# Minibinder design against a bacterial ABM domain-containing protein

The target was a bacterial ABM domain-containing protein.

Target sequence: MTEQILFRNVMKITEGSLEPFREAVRQAIEFVERNGPQIMVRTFIDEQEMRAVSFQLYRNCEDVLRHWEISDPHIRAVSKHCSVEKFEVYGNPSDEVAAGLSQFLSDGRGQIMNPLAGFTRF

Starting binder: MSAEEKKEMREEFAARLLRRFLRRIRENPGGEPSPEEFFYFFSFMRFLLNADDEDEDVLLLMLLF

Predicted complex (target, then binder):
């Protein structure tokens, strides 16, 4: 339970890129569904604001690192159509996970929130 | 943060991942990475070692997606 780690990623979609963004995200999600260790990945979109949010749930930090070792080839296509506005890490990231995110935590786009209380049935 | 400091952070991260990857291979006989897993891993290592400021959002999305 306390080993689980959840990422929330907020993306601002590039003006004029809505449909290419949708397609790139769909392909990236299909790739990680087949190849990644996440127990949940869900993405959401607000077309009026041109903003999208993704959530990724991992059983533990070891699985985060295993995902990072398997580069999703579709991410470059996603990056062409958005920028990361901010992200949040919910859980207890290990030193290695924190090291991977440290540059971006230092530039003020990210934050870590440690567990308070909760449960997962799936 | 300076470009040099960012580069050092990426290099340290890459080094940590490499040590972990090699440890996993050494400690789990019969669970060795496939050629495809080797390809993806070393492609990511190459990206980390050659990335610059223009690659930052690509890297961040790779970590968050």
């Amino acid at each position: 339970m306390t080993e689980q780690i959840l990422f929330r990623n907020v993306m601002k979609i590039t003006e004029g890129s809505l449909e290419p963004f949708r397609e790139a995200v769909r392909q990236a999600i299909e790739f990680v569904e087949r190849n990644g260790p996440q127990i949940m990945v869900r993405t959401f979109i607000d077309e009026q604001e041109m903003r999208a949010v993704s959530f990724q749930l991992y059983r533990n930090c070891e699985d985060v690192l295993r995902h990072w070792e398997i580069s999703d080839p579709h991410i470059r296509a996603v990056s062409k159509h958005c920028s990361v506005e901010k992200f949040e890490v919910y859980g207890n990231p290990s030193d290695e996970v924190a090291a991977g995110l440290s540059q971006f935590l230092s530039d003020g786009r990210g934050q870590i929130m440690n567990p308070l209380a909760g449960f997962t049935r799936f | 943060m300076s470009a040099e400091e960012k580069k050092e952070m990426r290099e340290e991260f890459a080094a940590r991942l490499l040590r972990r990857f090699l440890r996993r291979i050494r400690e789990n006989p019969g669970g060795e990475p496939s050629p495809e897993e080797f390809f993806y891993f070393f492609s990511f290592m190459r990206f980390l070692l050659n990335a610059d400021d223009e690659d930052e959002d690509v890297l961040l999305l790779m970590l968050l997606f």

All structures and binding effects described here come from computation, and none was measured.

## The surface around target Gln103 and Phe104

The first design, K6E + R10L, sharply underperformed the starting binder in silico. Binder Lys6 had rested against target Gln103, which binder Arg10 only grazed. The variant could not be placed reliably on the target, so contacts offered no explanation, though the pair had removed two positive charges and added a negative one. The starting binder remained the reference, the best design so far.

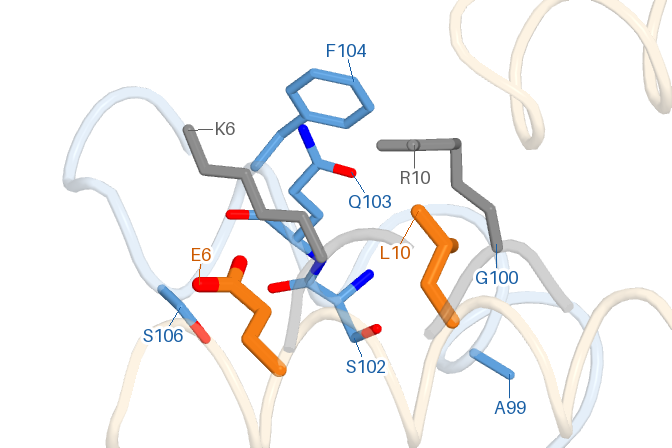
K6E + R10L overlaid on the reference pose near target Ser102, Gln103 and Phe104, with old side chains gray, new ones orange and target residues blue. Throughout, dashed lines are the polar contacts of just the one model drawn; a bond that most other predictions lack is treated as absent in the text.

With F13L + L63F, predicted affinity decreased. At binder position 13, leucine still met target Trp68 and Gly100 but no longer reached Ala99. At position 63, phenylalanine kept the contacts with target Trp68 and traded Leu101 for Phe104. Either change in shape may have loosened the fit around Trp68, and neither was kept.

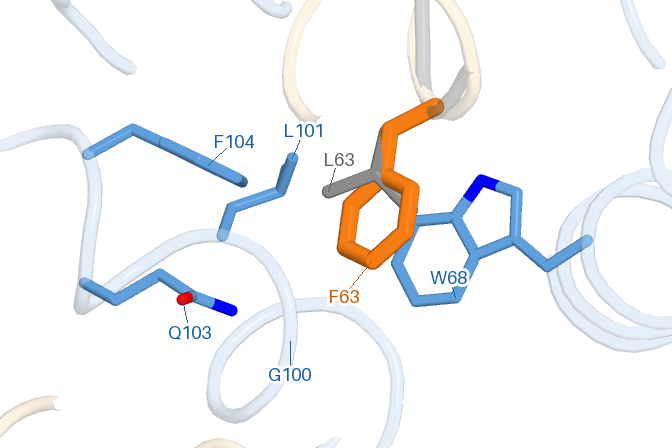
L63F beside target Trp68, Leu101 and Phe104.

E56N + D57F greatly reduced predicted binding and was dropped. In the reference, binder Glu56 hydrogen-bonded to target Gln103 and touched Phe104, while binder Asp57 formed a salt bridge with target Arg109. Phenylalanine cannot form that bridge, which may have mattered, but the variant had no dependable modelled pose to examine.

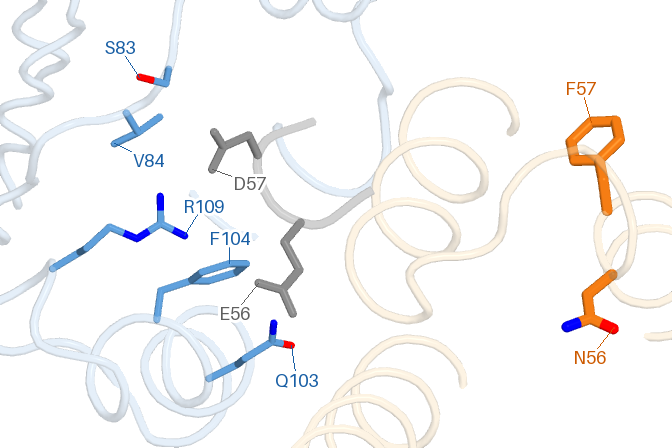
E56N + D57F overlaid on the reference pose near target Gln103, Phe104 and Arg109.

## Target Ile70 to Ser79 and the Val84 patch

Y40R + V58E outperformed the reference in silico. Binder Tyr40 had simply leaned on target Ile70, whereas Arg40 hydrogen-bonded to that residue's backbone and reached Ser71 and Pro73. Binder Val58 had lain against target Arg76; Glu58 made a salt bridge with it and touched Ser79. Both replacements supplied polar partners for polar groups, a plausible source of the gain, although their shares were not separated. This design became the reference.

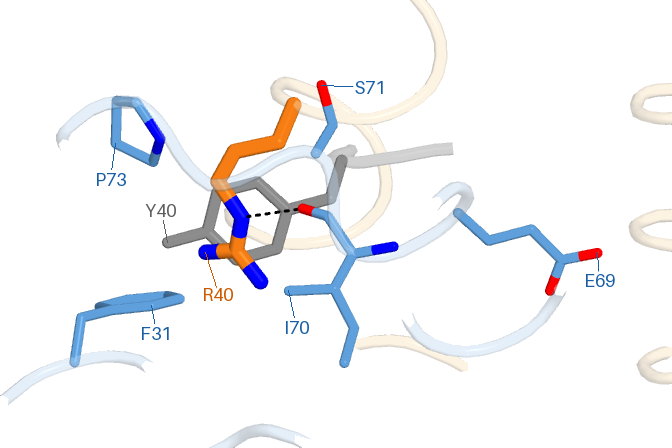
Y40R beside target Ile70, Ser71 and Pro73.

Predicted affinity was essentially unchanged by E37R + L60V. Binder position 37 made no lasting contact with either charge. At position 60, the shorter valine retained target Val84 and Phe104 but lost Phe87, suggesting some tolerance for a smaller hydrophobic group. The reference stayed as it was.

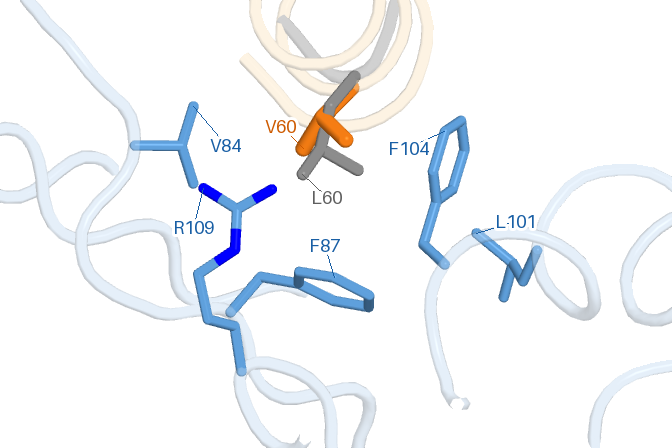
L60V among target Val84, Phe87 and Phe104.

## The Gln103 edge and target Glu69

The single replacement E56Y reduced predicted binding. Binder Glu56 had hydrogen-bonded to target Gln103 and touched Phe104, despite sitting near the like charge of Asp107. Tyrosine hydrogen-bonded to target Asp107 and the Gln103 backbone, and also reached Arg109. These richer contacts did not explain the loss, and Glu56 was retained.

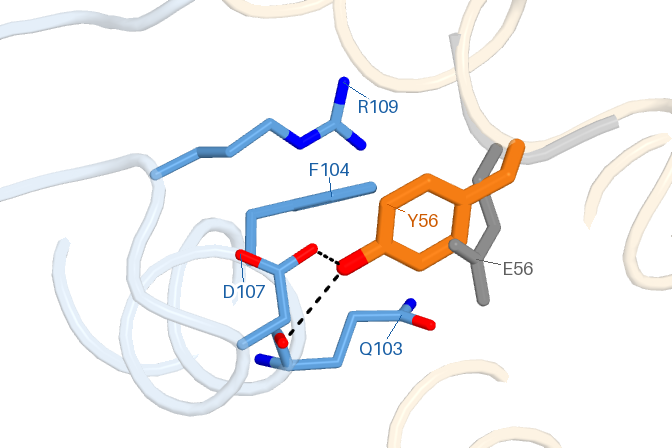
E56Y near target Gln103, Phe104, Asp107 and Arg109.

M1H + F21Y performed about as well as the reference in silico. Binder His1 formed a hydrogen bond with target Ser106, which methionine had only brushed. Binder Tyr21 lay against target Glu69 just as phenylalanine had, with no new partner for its hydroxyl. Neither replacement was carried forward.

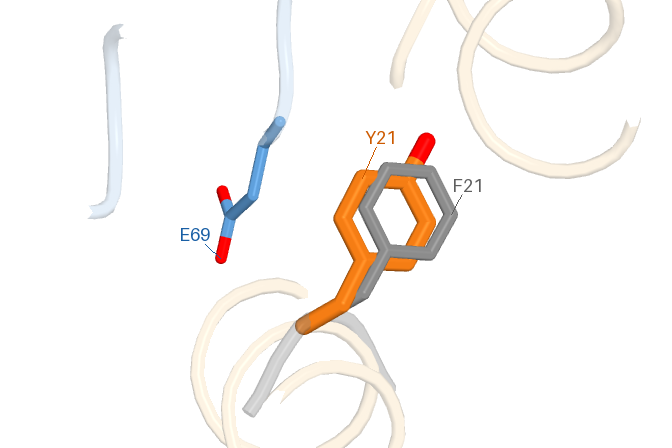
F21Y beside target Glu69.

## The target's strands and the binder's C-terminus

Predicted affinity increased with M9N + F65L. Binder Met9 had contacted target Ser102 and Gln103, while asparagine made only faint contact with Ser102. The binder's terminal Phe65 had touched target Met11, Val25, Ala28, Thr43, Ser54 and Ile75; leucine sat against Ile75 and Val78 and kept the backbone hydrogen bond to Gln56. The smaller side chain may have fitted this hydrophobic site more comfortably, but the shrinking contacts did not themselves account for the gain. The pair entered the reference.

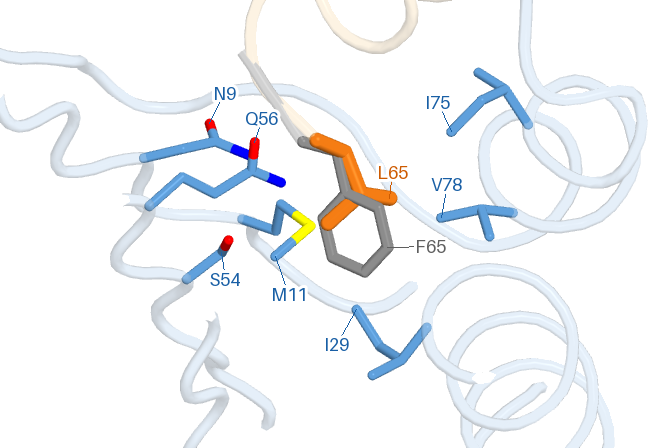
F65L among target Met11, Ser54, Gln56, Ile75 and Val78.

L61I + L64A underperformed in silico by a wide margin. At binder position 61, isoleucine exchanged target Met11 for Ile75 while keeping Val78, Ser79 and Val84. At position 64, alanine preserved the backbone bond to target Gln56 and the contact with Phe87, but fell short of Phe7 and Asn9. Both replacements thus gave up contact with the same target strand, a possible cause of the decline. Both leucines stayed.

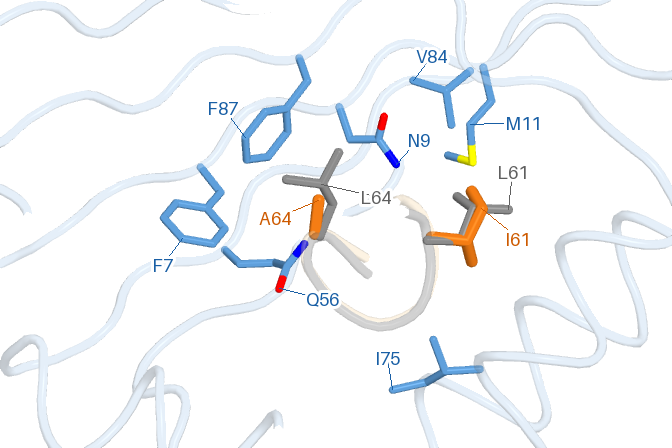
L61I + L64A near target Phe7, Asn9, Met11, Ile75 and Phe87.

## Target Trp68 and its helix

L63R alone decreased predicted affinity and was set aside. Arginine kept binder Leu63's contacts with target Trp68 and Leu101, reached Phe104 and added a hydrogen bond to the Gly100 backbone. Meanwhile, binder Leu59 lost touch with target Phe104. A larger side chain may have crowded this site, as phenylalanine might have earlier, and a charge in such nonpolar surroundings could have added to the cost.

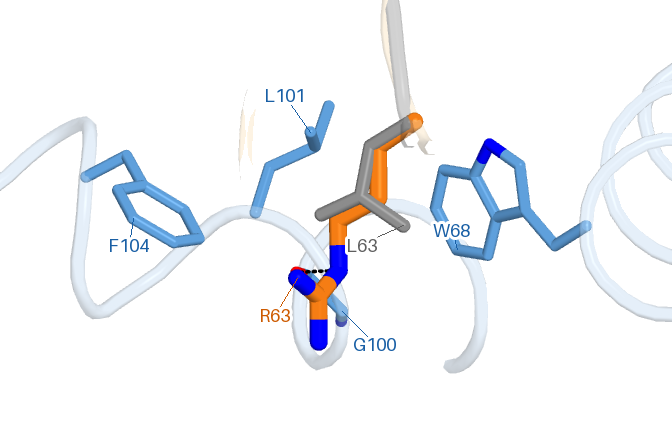
L63R among target Trp68, Gly100, Leu101 and Phe104.

Predicted binding was improved by R20H. Binder Arg20 had formed salt bridges with target Glu62 and Glu69 and touched target Leu65. Histidine hydrogen-bonded to both glutamates and lay against all three residues, while binder Leu17 gained contacts with target Leu65, Trp68 and Glu69. The compact ring may have let the helices settle together while still satisfying the acids. His20 joined the reference.

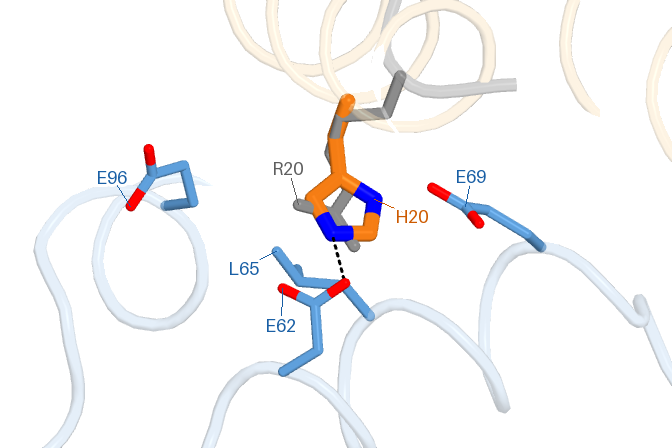
R20H beside target Glu62, Leu65 and Glu69.

## Around target Ile75

K6R + L65G underperformed the reference in silico and was not kept. Binder Arg6 met target Gln103 much as lysine had. Glycine at binder position 65 held the backbone bond to target Gln56 but lost Ile75 and Val78, and binder Leu64 lost its own bond to Gln56. An emptier site and a more flexible terminus seemed the likelier cause, though L65G was not tested alone.

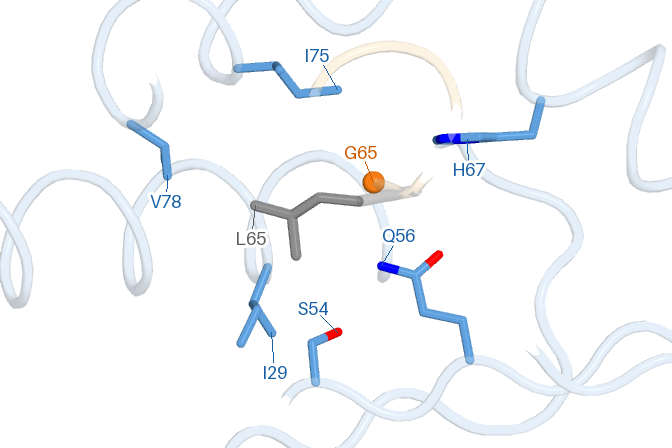
L65G near target Gln56, Ile75 and Val78.

N9M + M62Y left predicted affinity about level. Restoring binder Met9 exchanged a hydrogen bond to target Ser102, seen in the current reference, for packing against Ser102 and Gln103. Binder Tyr62 touched target Ser71 and Ile75, as methionine had. This hinted that F65L mattered more than M9N in the earlier gain, although the two present replacements could have offset each other. The reference was retained.

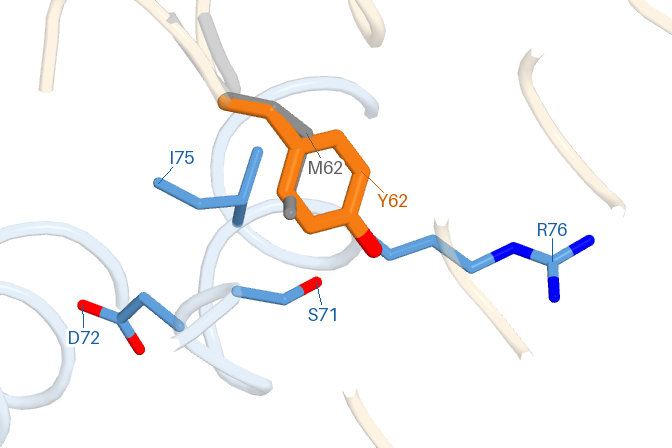
M62Y beside target Ser71 and Ile75.

## Target Glu69 to Val84

Predicted affinity decreased steeply with L17I + R40E. At binder position 17, isoleucine kept target Trp68 and Glu69 but lost target Leu65. Binder Glu40 only skimmed target Ile70, Ser71 and Pro73, and the hydrogen bond to the Ile70 backbone disappeared. Glutamate cannot ordinarily donate to a backbone carbonyl as arginine can, so lost bonding and poorer packing may both have contributed. The pair was discarded.

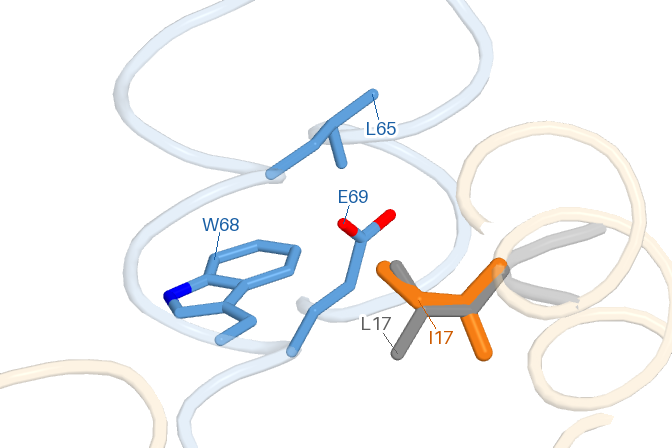
L17I beside target Leu65, Trp68 and Glu69.

F21E + M62Y also went with strongly reduced predicted binding, but binder Tyr62 again preserved the contacts with target Ser71 and Ile75. Binder Phe21 had rested on target Glu69 and made a backbone hydrogen bond with it; Glu21 lost both interactions and brought like charges together. Binder Leu17 also lost target Leu65 and Trp68. Since M62Y had appeared in a neutral design, repulsion at position 21 was the more probable cause. Neither replacement was adopted.

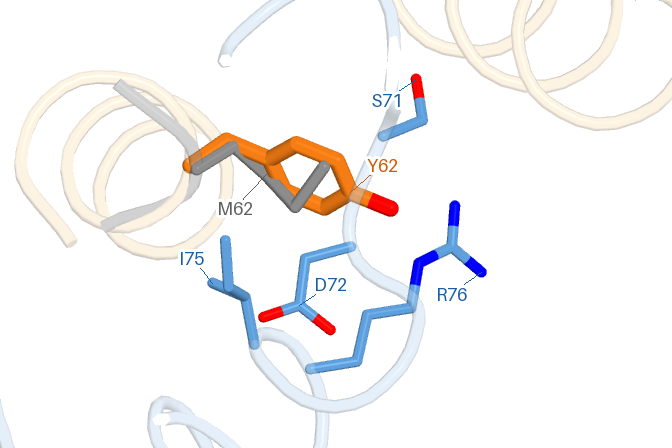
M62Y near target Ser71, Asp72, Ile75 and Arg76.

F44Y + L61I substantially underperformed in silico, leaving the reference in place. Binder Tyr44 touched target Ser71 as phenylalanine had. Binder Ile61 kept all of leucine's partners, this time including target Met11, and added Ile75, while binder Met62 shifted from Ile75 to Arg76. The contacts gave no clear explanation. L61I had now featured in two large predicted losses, which cast suspicion on its branching close to the helix backbone, but it was never isolated.

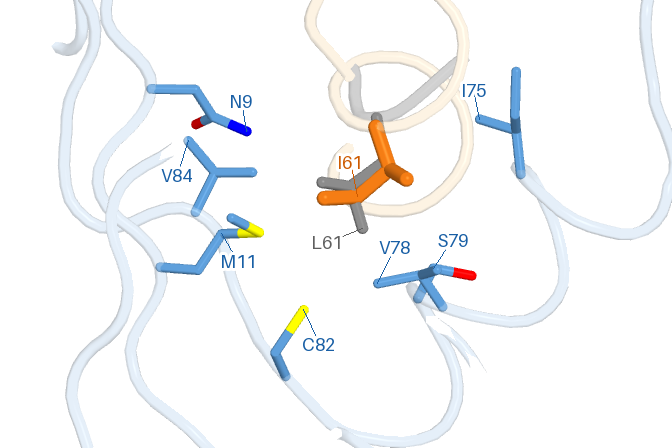
L61I among target Met11, Ile75, Val78, Ser79 and Val84.

## What the predictions favor

The best design carried M9N + R20H + Y40R + V58E + F65L. It far outperformed the starting binder in silico, and its interface was modelled with confidence.

Best binder: MSAEEKKENREEFAARLLRHFLRRIRENPGGEPSPEEFFRFFSFMRFLLNADDEDEDELLLMLLL

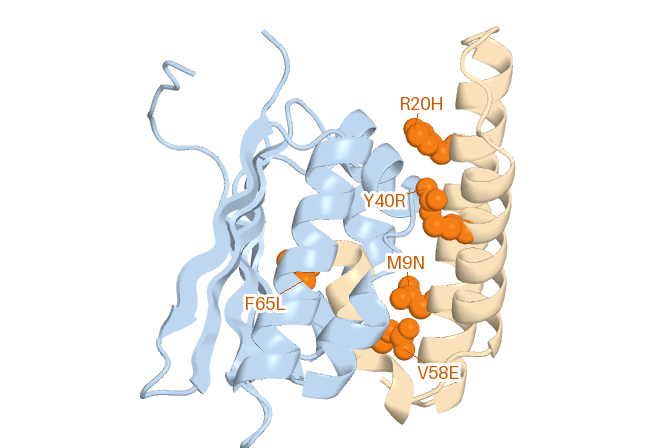
The whole complex, with the target pale blue, the binder pale orange and side chains that differ from the start as orange spheres.

The predictions favor a leucine-rich binder C-terminus. Binder Leu61 covered target Met11, Val78 and Val84, Leu63 met Trp68 and Leu101, and Leu64 reached Phe7, Asn9 and Phe87. At binder position 65, designs with leucine did better than those with phenylalanine or glycine. The backbone of this segment also hydrogen-bonded to target Gln56 and Trp68.

Along the target helix bearing Trp68, the predictions favor binder Phe13 and Leu17 for packing, histidine at position 20 for target Glu62 and Glu69, and an uncharged aromatic at position 21. Elsewhere they favor matched polar partners: binder Arg40 for the target Ile70 backbone, Glu58 for Arg76, Glu56 for Gln103 and Asp57 for Arg109. Binder positions 1, 9, 37, 60 and 62 appeared more tolerant.

Binder replacements to avoid on these predictions are arginine at 63 and tyrosine at 56, each tested alone. Evidence from paired replacements also argues against acids at 21 or 40, isoleucine at 61, very small residues at 64 or 65, and the K6E + R10L combination. Added contacts did not reliably improve predicted binding, and side-chain size and chemical match appeared to be better guides.